# Reading a Binder Interface on a WGR Domain, Change by Change

The target is a WGR domain-containing protein from Bradyrhizobium valentinum, and the binder is a 75-residue minibinder.

Target sequence: MRSADVQEGFYYEKANRRGWLRLAVKVRGDTVTYIDFTGIGECTGFGRWAQRRLTLAEARAEFPREVAKISEQIAIVSAKAEATNFRARHS
Starting binder sequence: SMATIERLQSLSRQIVEARRRGASSERIQRLLSEYDRVLDEVAAEFAGDDPEERESLKKQTRANLILDIELVLRQ

Backbone model:
């Protein structure tokens, strides 16, 4: 698929690598910001990376351990963003 | 594997804490050496025989560690 066809809020599984999931969190043109087990990332060509799209419910049912790891990263990334924004507003 | 990912995350936390506490350069280097070894294992597992994907995964993962260190040192 094209990166512009990537939908925010969906999980994507890597082509030919079962269980490597990325949660798409922002799409800007051909650039996708995502969260995976390593944390936050950004790339172009996301549509070539992904083989299928999954809802949270589908991802949790098929890949419960992988989704749990991504959920941990979501919480961490969110906390970092809040800390950064707080400091920027109060500097 | 999940165990390998958990080991990597544990090392990341240890490195961030060591930097926060001002641990010795020797302590930091030992942790970074082990972190890099475990990261290679994760990259091999996830990216297989694709060297470009391996380097991309390692680079992204280290970038997140660097941001964590940067955040804690700005305290």
């Amino acid at each position: 698929m094209r990166s512009a066809d990537v939908q925010e809020g969906f999980y994507y599984e890597k082509a030919n690598r079962r269980g490597w999931l990325r949660l798409a969190v922002k799409v800007r043109g051909d650039t996708v910001t995502y969260i995976d087990f390593t944390g936050i990332g950004e790339c172009t060509g996301f549509g070539r990376w992904a083989q299928r799209r999954l809802t949270l419910a589908e991802a949790r049912a098929e890949f419960p351990r992988e989704v749990a790891k991504i959920s941990e990263q979501i919480a961490i990334v969110s906390a970092k963003a809040e800390a950064t924004n707080f400091r920027a507003r109060h500097s | 594997s999940m165990a390998t990912i958990e080991r990597l995350q544990s090392l990341s936390r240890q490195i961030v804490e060591a930097r926060r506490r001002g641990a010795s350069s020797e302590r930091i280097q030992r942790l970074l050496s082990e972190y890099d070894r475990v990261l290679d294992e994760v990259a091999a597992e996830f990216a297989g025989d694709d060297p470009e994907e391996r380097e991309s995964l390692k680079k992204q993962t280290r970038a997140n560690l660097i941001l964590d260190i940067e955040l804690v040192l700005r305290q």

What does the site look like? It mixes three kinds of surface. Target residues W20 and F37 offer aromatic, greasy ground. K14, R17, R22, K69 and K80 bring positive charge, while D36 and E42 bring negative charge. The stretch from F37 to G41 also exposes backbone that can hydrogen bond. The starting binder meets this site with three helices: F46 and L57 lie against W20 and F37, E6 and D68 pair with K69 and K80, and Q60 and N64 reach the F37–G41 stretch.

All the structures here, and every verdict on binding, were computed; nothing was measured in a laboratory.

## Step 1: E53Y

What happens when the acidic E53 on binder helix 3 becomes an aromatic tyrosine?

The change comes out far behind in the prediction, and the baseline stays as it is. E53 lies against the target's K14 and W20 and hydrogen bonds to W49. The model finds no dependable position for Y53. A likely reason is that tyrosine lacks the negative charge that suits a neighbor like K14.

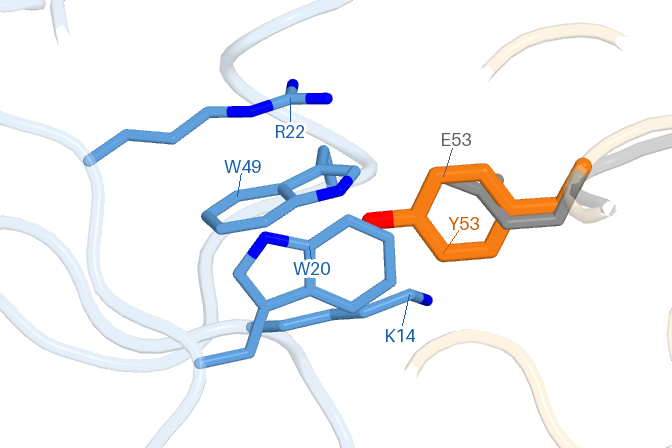
E53Y laid onto the earlier design's pose, with the old side chain in gray, the new one in orange, and target residues K14, W20, R22 and W49 in blue. Dashes in these pictures mark polar contacts in a single prediction; the description keeps to bonds found in a majority of the models.

## Step 2: I5E

Can I5, a greasy residue on binder helix 1, be swapped for a charged glutamate?

Predicted binding is about the same, so the baseline is kept. I5 rests on the target's F37. E5 gives that up and forms a salt bridge with K69, while the neighboring E6 loses its close packing against K69. The new charge pairing perhaps offsets the lost greasy contact.

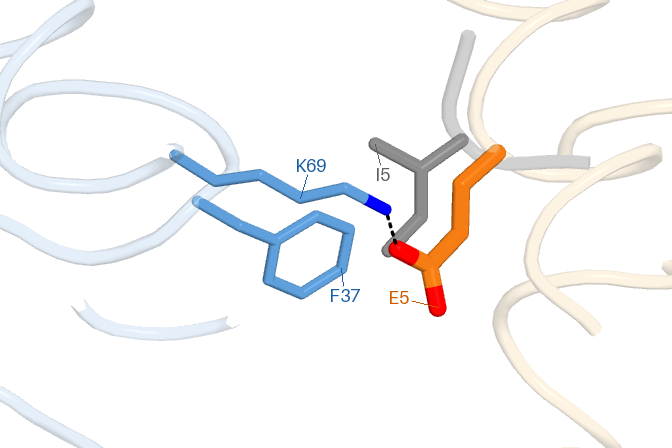
I5E, shown with target residues F37 and K69.

## Step 3: Q60D

What if Q60, on binder helix 3, becomes a shorter, negatively charged aspartate?

The change is predicted to diminish binding plainly, and the baseline stands. Q60 hydrogen bonds to the backbone of the target's I40 and sits against G41. D60 has no position the model trusts. Negative charge is probably unwelcome here, with the target's acidic E42 nearby.

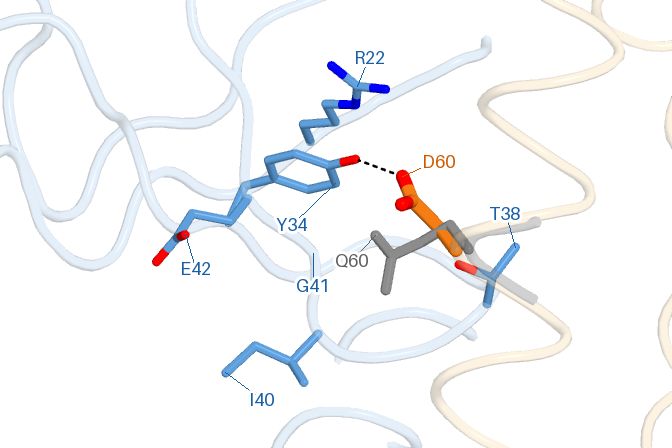
Q60D, shown with target residues R22, Y34, T38, I40, G41 and E42.

## Step 4: A47E/T61Q

How does the binder fare when A47 on helix 2 becomes glutamate and T61 on helix 3 becomes glutamine?

The pair falls far behind in the prediction and is not carried forward. A47 only grazes the target's W20, whereas T61 sits against T38. Neither replacement is placed with confidence. Both are larger than what they replace and may be hard to fit, but the step cannot say which change does the harm.

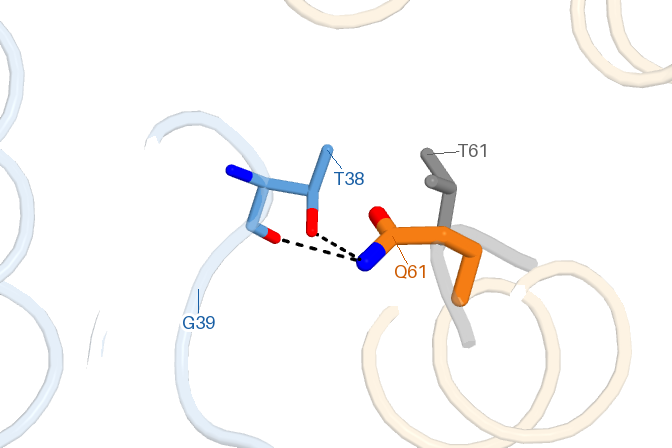
T61Q, shown with target residues T38 and G39.

## Step 5: E6W

Could a large aromatic tryptophan stand in for the acidic E6 on binder helix 1?

It comes out behind in the prediction, and the baseline is unchanged. E6 lies along the target's K69 and forms a salt bridge with it. W6 cannot make that salt bridge, and its own placement is uncertain. Losing a negative charge opposite a lysine is the likeliest cost.

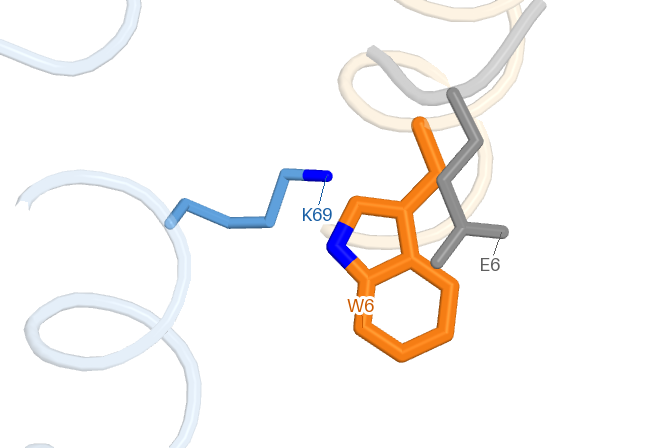
E6W, shown with target residue K69.

## Step 6: F46Q/D68T

What follows when F46 on helix 2 becomes glutamine and D68 on helix 3 becomes threonine?

Binding is predicted to diminish by a wide margin, so neither change is kept. F46's ring rests on the target's W20 and F37, and its backbone hydrogen bonds to R17. D68 forms a salt bridge with K80. Neither new side chain settles in the model. The pair removes an aromatic ring and a negative charge together, either of which could matter, and the step does not separate them.

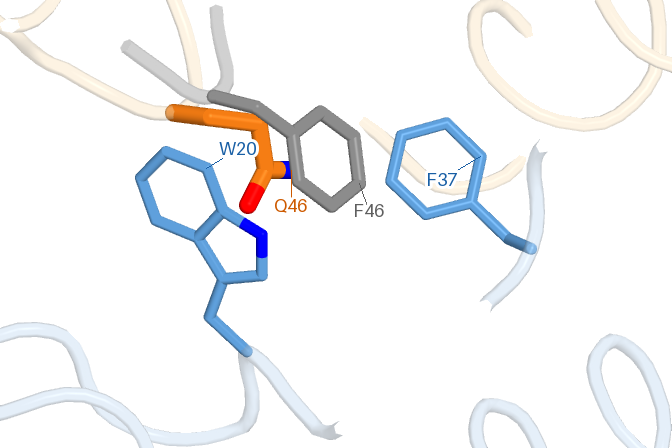
F46Q, shown with target residues W20 and F37.

## Step 7: S56H/L71F

Two helix 3 residues change at once here: S56 to histidine and L71 to phenylalanine. Does the pair help?

It comes out ahead in the prediction and becomes the new baseline. S56 has no steady target contact, and H56 makes only light ones with R22, Y34, E42 and C43. L71 grazes K80 and T84, while F71 lies more firmly against K80 and A83. Elsewhere, binder E53 gains a salt bridge with R22. Added side-chain surface may help, but credit cannot be divided between the two changes.

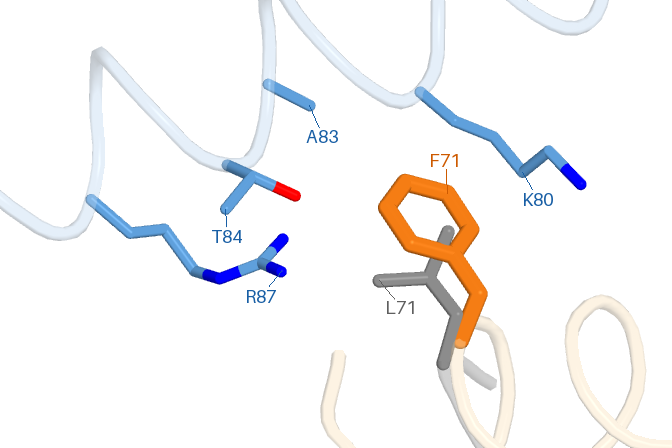
L71F, shown with target residues K80, A83, T84 and R87.

## Step 8: Q60K

Position 60 comes up again. What does a positively charged lysine do there?

It is predicted to boost binding by a large margin, and it joins the baseline. In the current model, Q60 hydrogen bonds to the target's Y34, D36 and T38 and touches Y34 and G41. K60 forms a salt bridge with D36, hydrogen bonds to T38 and to the backbone of G39, and lies against Y34, I40 and G41. Binder T61 gains a hydrogen bond to T38, though E45 and N64 each lose one. The positive charge facing acidic D36 is the likely source of the gain.

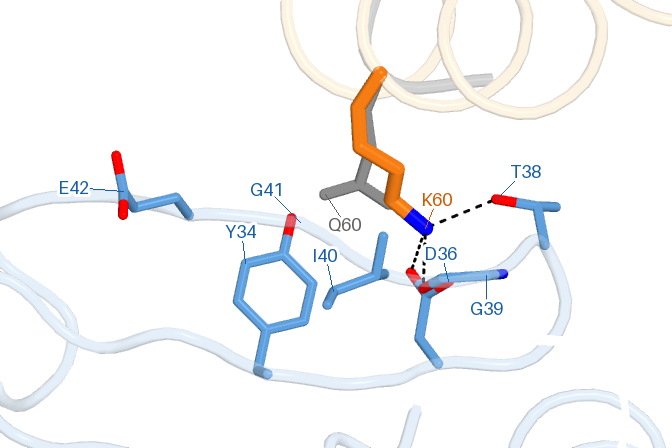
Q60K, shown with target residues Y34, D36, T38, G39, I40, G41 and E42.

## Step 9: F71L

Does the phenylalanine now at position 71 matter, or would the original leucine do as well?

The prediction barely separates them, and the baseline keeps F71. Both side chains lie against the target's K80. Leucine is greasy too, which may be all this spot asks for. The result also hints that F71 contributed little to the gain in step 7.

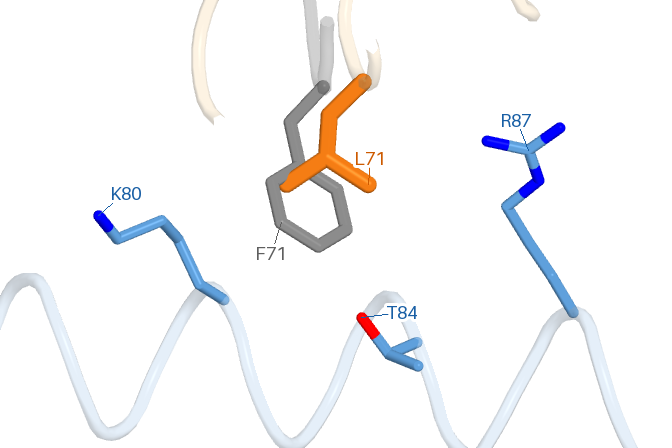
F71L, shown with target residues K80, T84 and R87.

## Step 10: I5M/Q9M

What if helix 1 takes on two flexible, greasy methionines, in place of I5 and Q9?

The pair comes out behind in the prediction, and the baseline holds. M5 keeps I5's contact with the target's F37 and adds K69. M9 touches K69 and E72 but loses Q9's hydrogen bond to K69. Binder E53 even gains a salt bridge with K14. More contacts do not mean a better result here. Greasy side chains may simply be poor partners for charged K69 and E72, though the two changes are not tested apart.

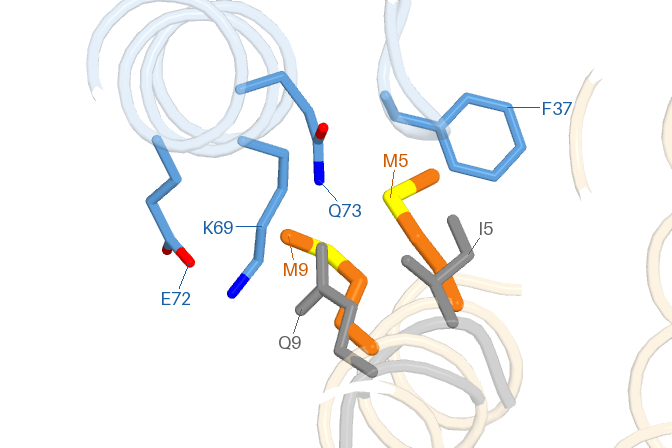
I5M and Q9M, shown with target residues F37, K69, E72 and Q73.

## Step 11: F46M

Can methionine, greasy but not aromatic, replace F46 on helix 2?

It is predicted to diminish binding plainly, so F46 remains. The phenylalanine lies against the target's R17, W20 and F37. M46 keeps W20 and F37 but loses R17, although the backbone of binder E45 gains a hydrogen bond to R17. An aromatic ring probably suits W20 and F37 better than a flexible chain does.

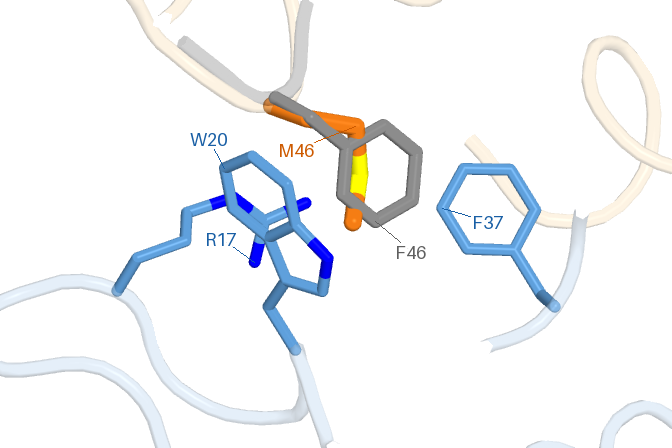
F46M, shown with target residues R17, W20 and F37.

## Step 12: S12R

What does a long, positively charged arginine do in place of the small S12 on helix 1?

It comes out ahead in the prediction and is carried forward as the new baseline. S12 makes no steady contact with the target. R12 hydrogen bonds to Q73 and to the backbone of T38. There are costs: R12 sits near the like-charged K80, and binder Q9 loses its hydrogen bond to K69. The longer side chain's new hydrogen bonds seem to outweigh them.

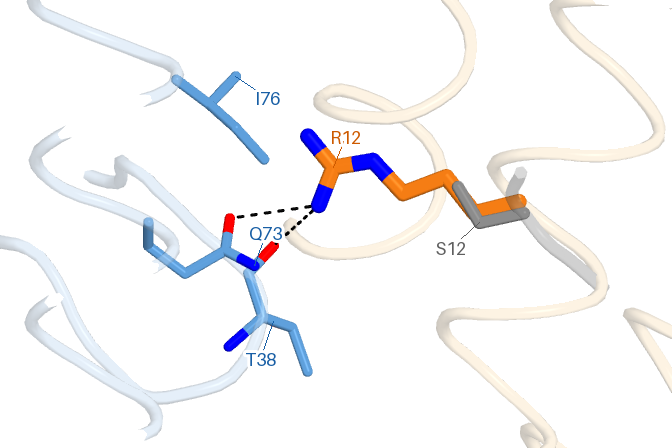
S12R, shown with target residues T38, Q73 and I76.

## Step 13: R12H/L57A

How much is lost if R12 becomes histidine and L57, on helix 3, shrinks to alanine?

A great deal, according to the prediction, and the baseline stays. H12 has none of R12's hydrogen bonds to Q73 and T38. A57 no longer reaches W20 and F37, where L57 rests. Binder V42 also loses its contact with F37, and F46 its contact with R17. New links from E45 to R17 and from E53 to K14 do not make up for this. Lost greasy surface may weigh heavily, but the pair leaves each share unknown.

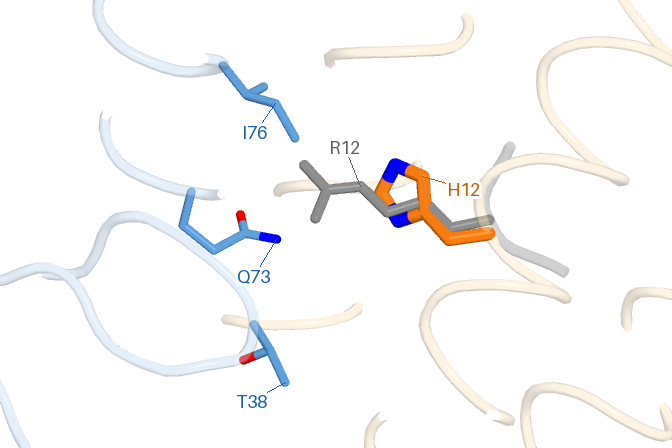
R12H, shown with target residues T38, Q73 and I76.

## Step 14: D68W

Would a bulky tryptophan serve better than the acidic D68 on helix 3?

It falls behind in the prediction, and D68 is retained. D68 forms a salt bridge with the target's K80, whereas W68 lies against I76 instead. R12 loses its hydrogen bond to the backbone of T38, while Q9 trades one to the backbone of F37 for contacts with K69. The missing negative charge opposite K80 is a likely reason.

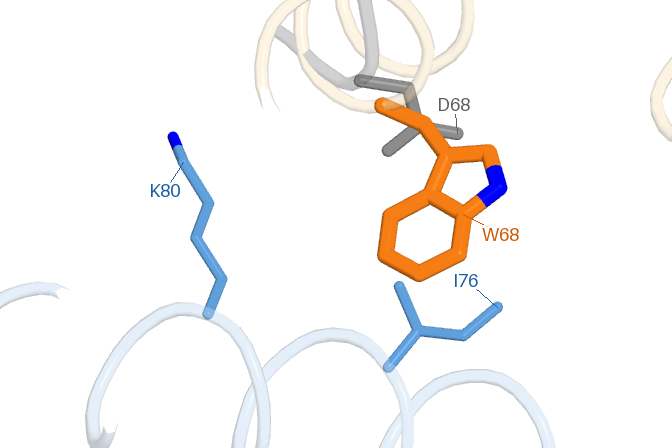
D68W, shown with target residues I76 and K80.

## Step 15: N64Q

N64 on helix 3 becomes glutamine, with the same chemical group on a longer side chain. Is that a harmless swap?

Not in the prediction, where it comes out far behind, and the baseline is unchanged. Yet Q64 keeps the hydrogen bond to the backbone of the target's I40 and the contact with G39, and even adds contact with I40. The contacts do not explain so large a loss; the extra length may fit poorly.

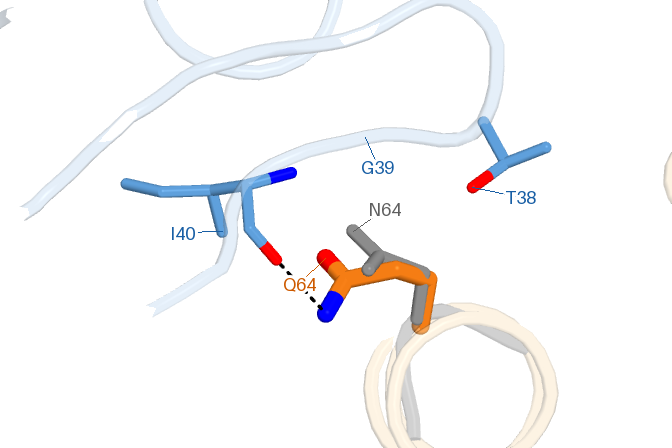
N64Q, shown with target residues T38, G39 and I40.

## Step 16: E53D/L57I

Do two conservative changes on helix 3, E53 to aspartate and L57 to isoleucine, leave binding intact?

They are predicted to diminish it by a wide margin, and neither is kept. D53 forms a salt bridge with the target's K14 and touches W20 but loses E53's hydrogen bond to W49. I57 still meets W20 but no longer F37. Around them, some contacts appear and others vanish. Aspartate's shorter reach may matter, as may isoleucine's different shape, and the step cannot tell them apart.

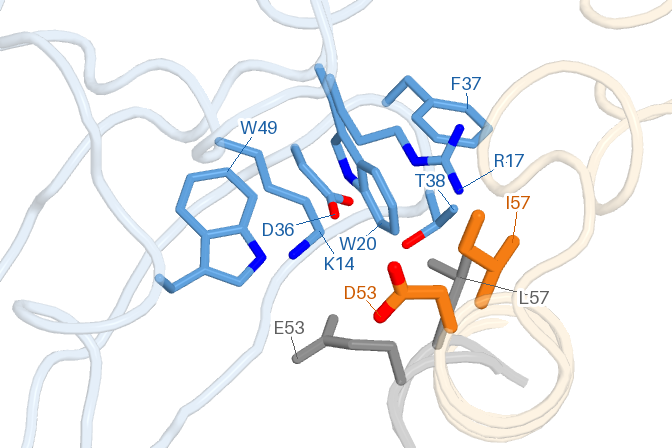
E53D and L57I, shown with target residues K14, R17, W20, D36, F37, T38 and W49.

## Step 17: N64Q/D68E

What if N64Q is tried again, now alongside D68E, which lengthens an acidic side chain?

The pair comes out far behind in the prediction, and the baseline stands. Q64 still hydrogen bonds to the backbone of I40 but loses G39. E68 touches K80 without D68's salt bridge, and R12 loses its hydrogen bonds to Q73 and T38. Since N64Q alone fares similarly badly, its extra length may account for much of the loss; the effect of D68E remains unknown.

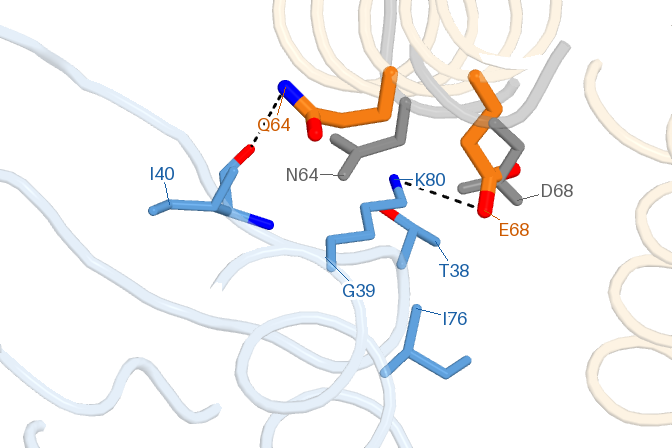
N64Q and D68E, shown with target residues T38, G39, I40, I76 and K80.

## Where the design ends up

Which design is the best overall? It is the one reached at step 12, carrying S12R, S56H, Q60K and L71F. It is predicted to bind far better than the start.

Final binder sequence: SMATIERLQSLRRQIVEARRRGASSERIQRLLSEYDRVLDEVAAEFAGDDPEEREHLKKKTRANLILDIEFVLRQ

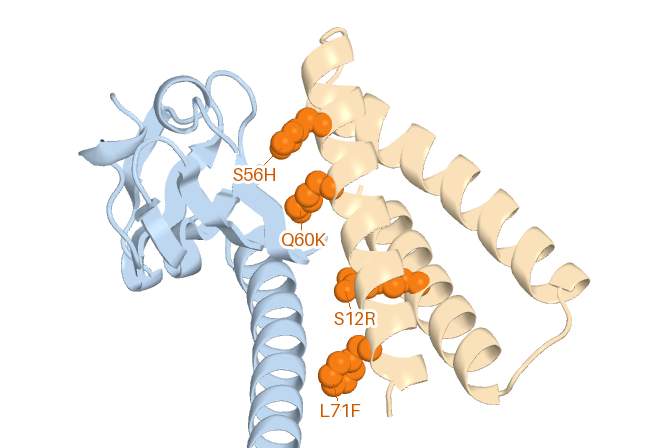
The whole final complex, with the target in pale blue, the binder in pale orange, and the side chains that differ from the start as orange spheres.

## What does this target want from a binder?

The predictions favor a greasy center. Position 46 wants an aromatic ring against the target's W20 and F37, since methionine there fares worse. L57 shares that surface, and both steps that altered it fare badly, though always with a second change.

Around that center, charge should be matched. Position 60 favors lysine, facing D36, and disfavors aspartate. Positions 6 and 68 favor acidic residues opposite K69 and K80, and tryptophan does poorly at either. Position 53 favors glutamate over tyrosine; aspartate was tried only in a pair.

Polar reach matters too. Arginine at position 12 helps by contacting Q73 and the backbone of T38. Position 64 favors asparagine, and even glutamine is costly.

Some positions are more forgiving. Position 5 accepts isoleucine or glutamate, and position 71 accepts leucine or phenylalanine. Things to avoid are negative charge at position 60, loss of negative charge opposite the lysines, and the assumption that more contacts, or a similar side chain, will preserve binding.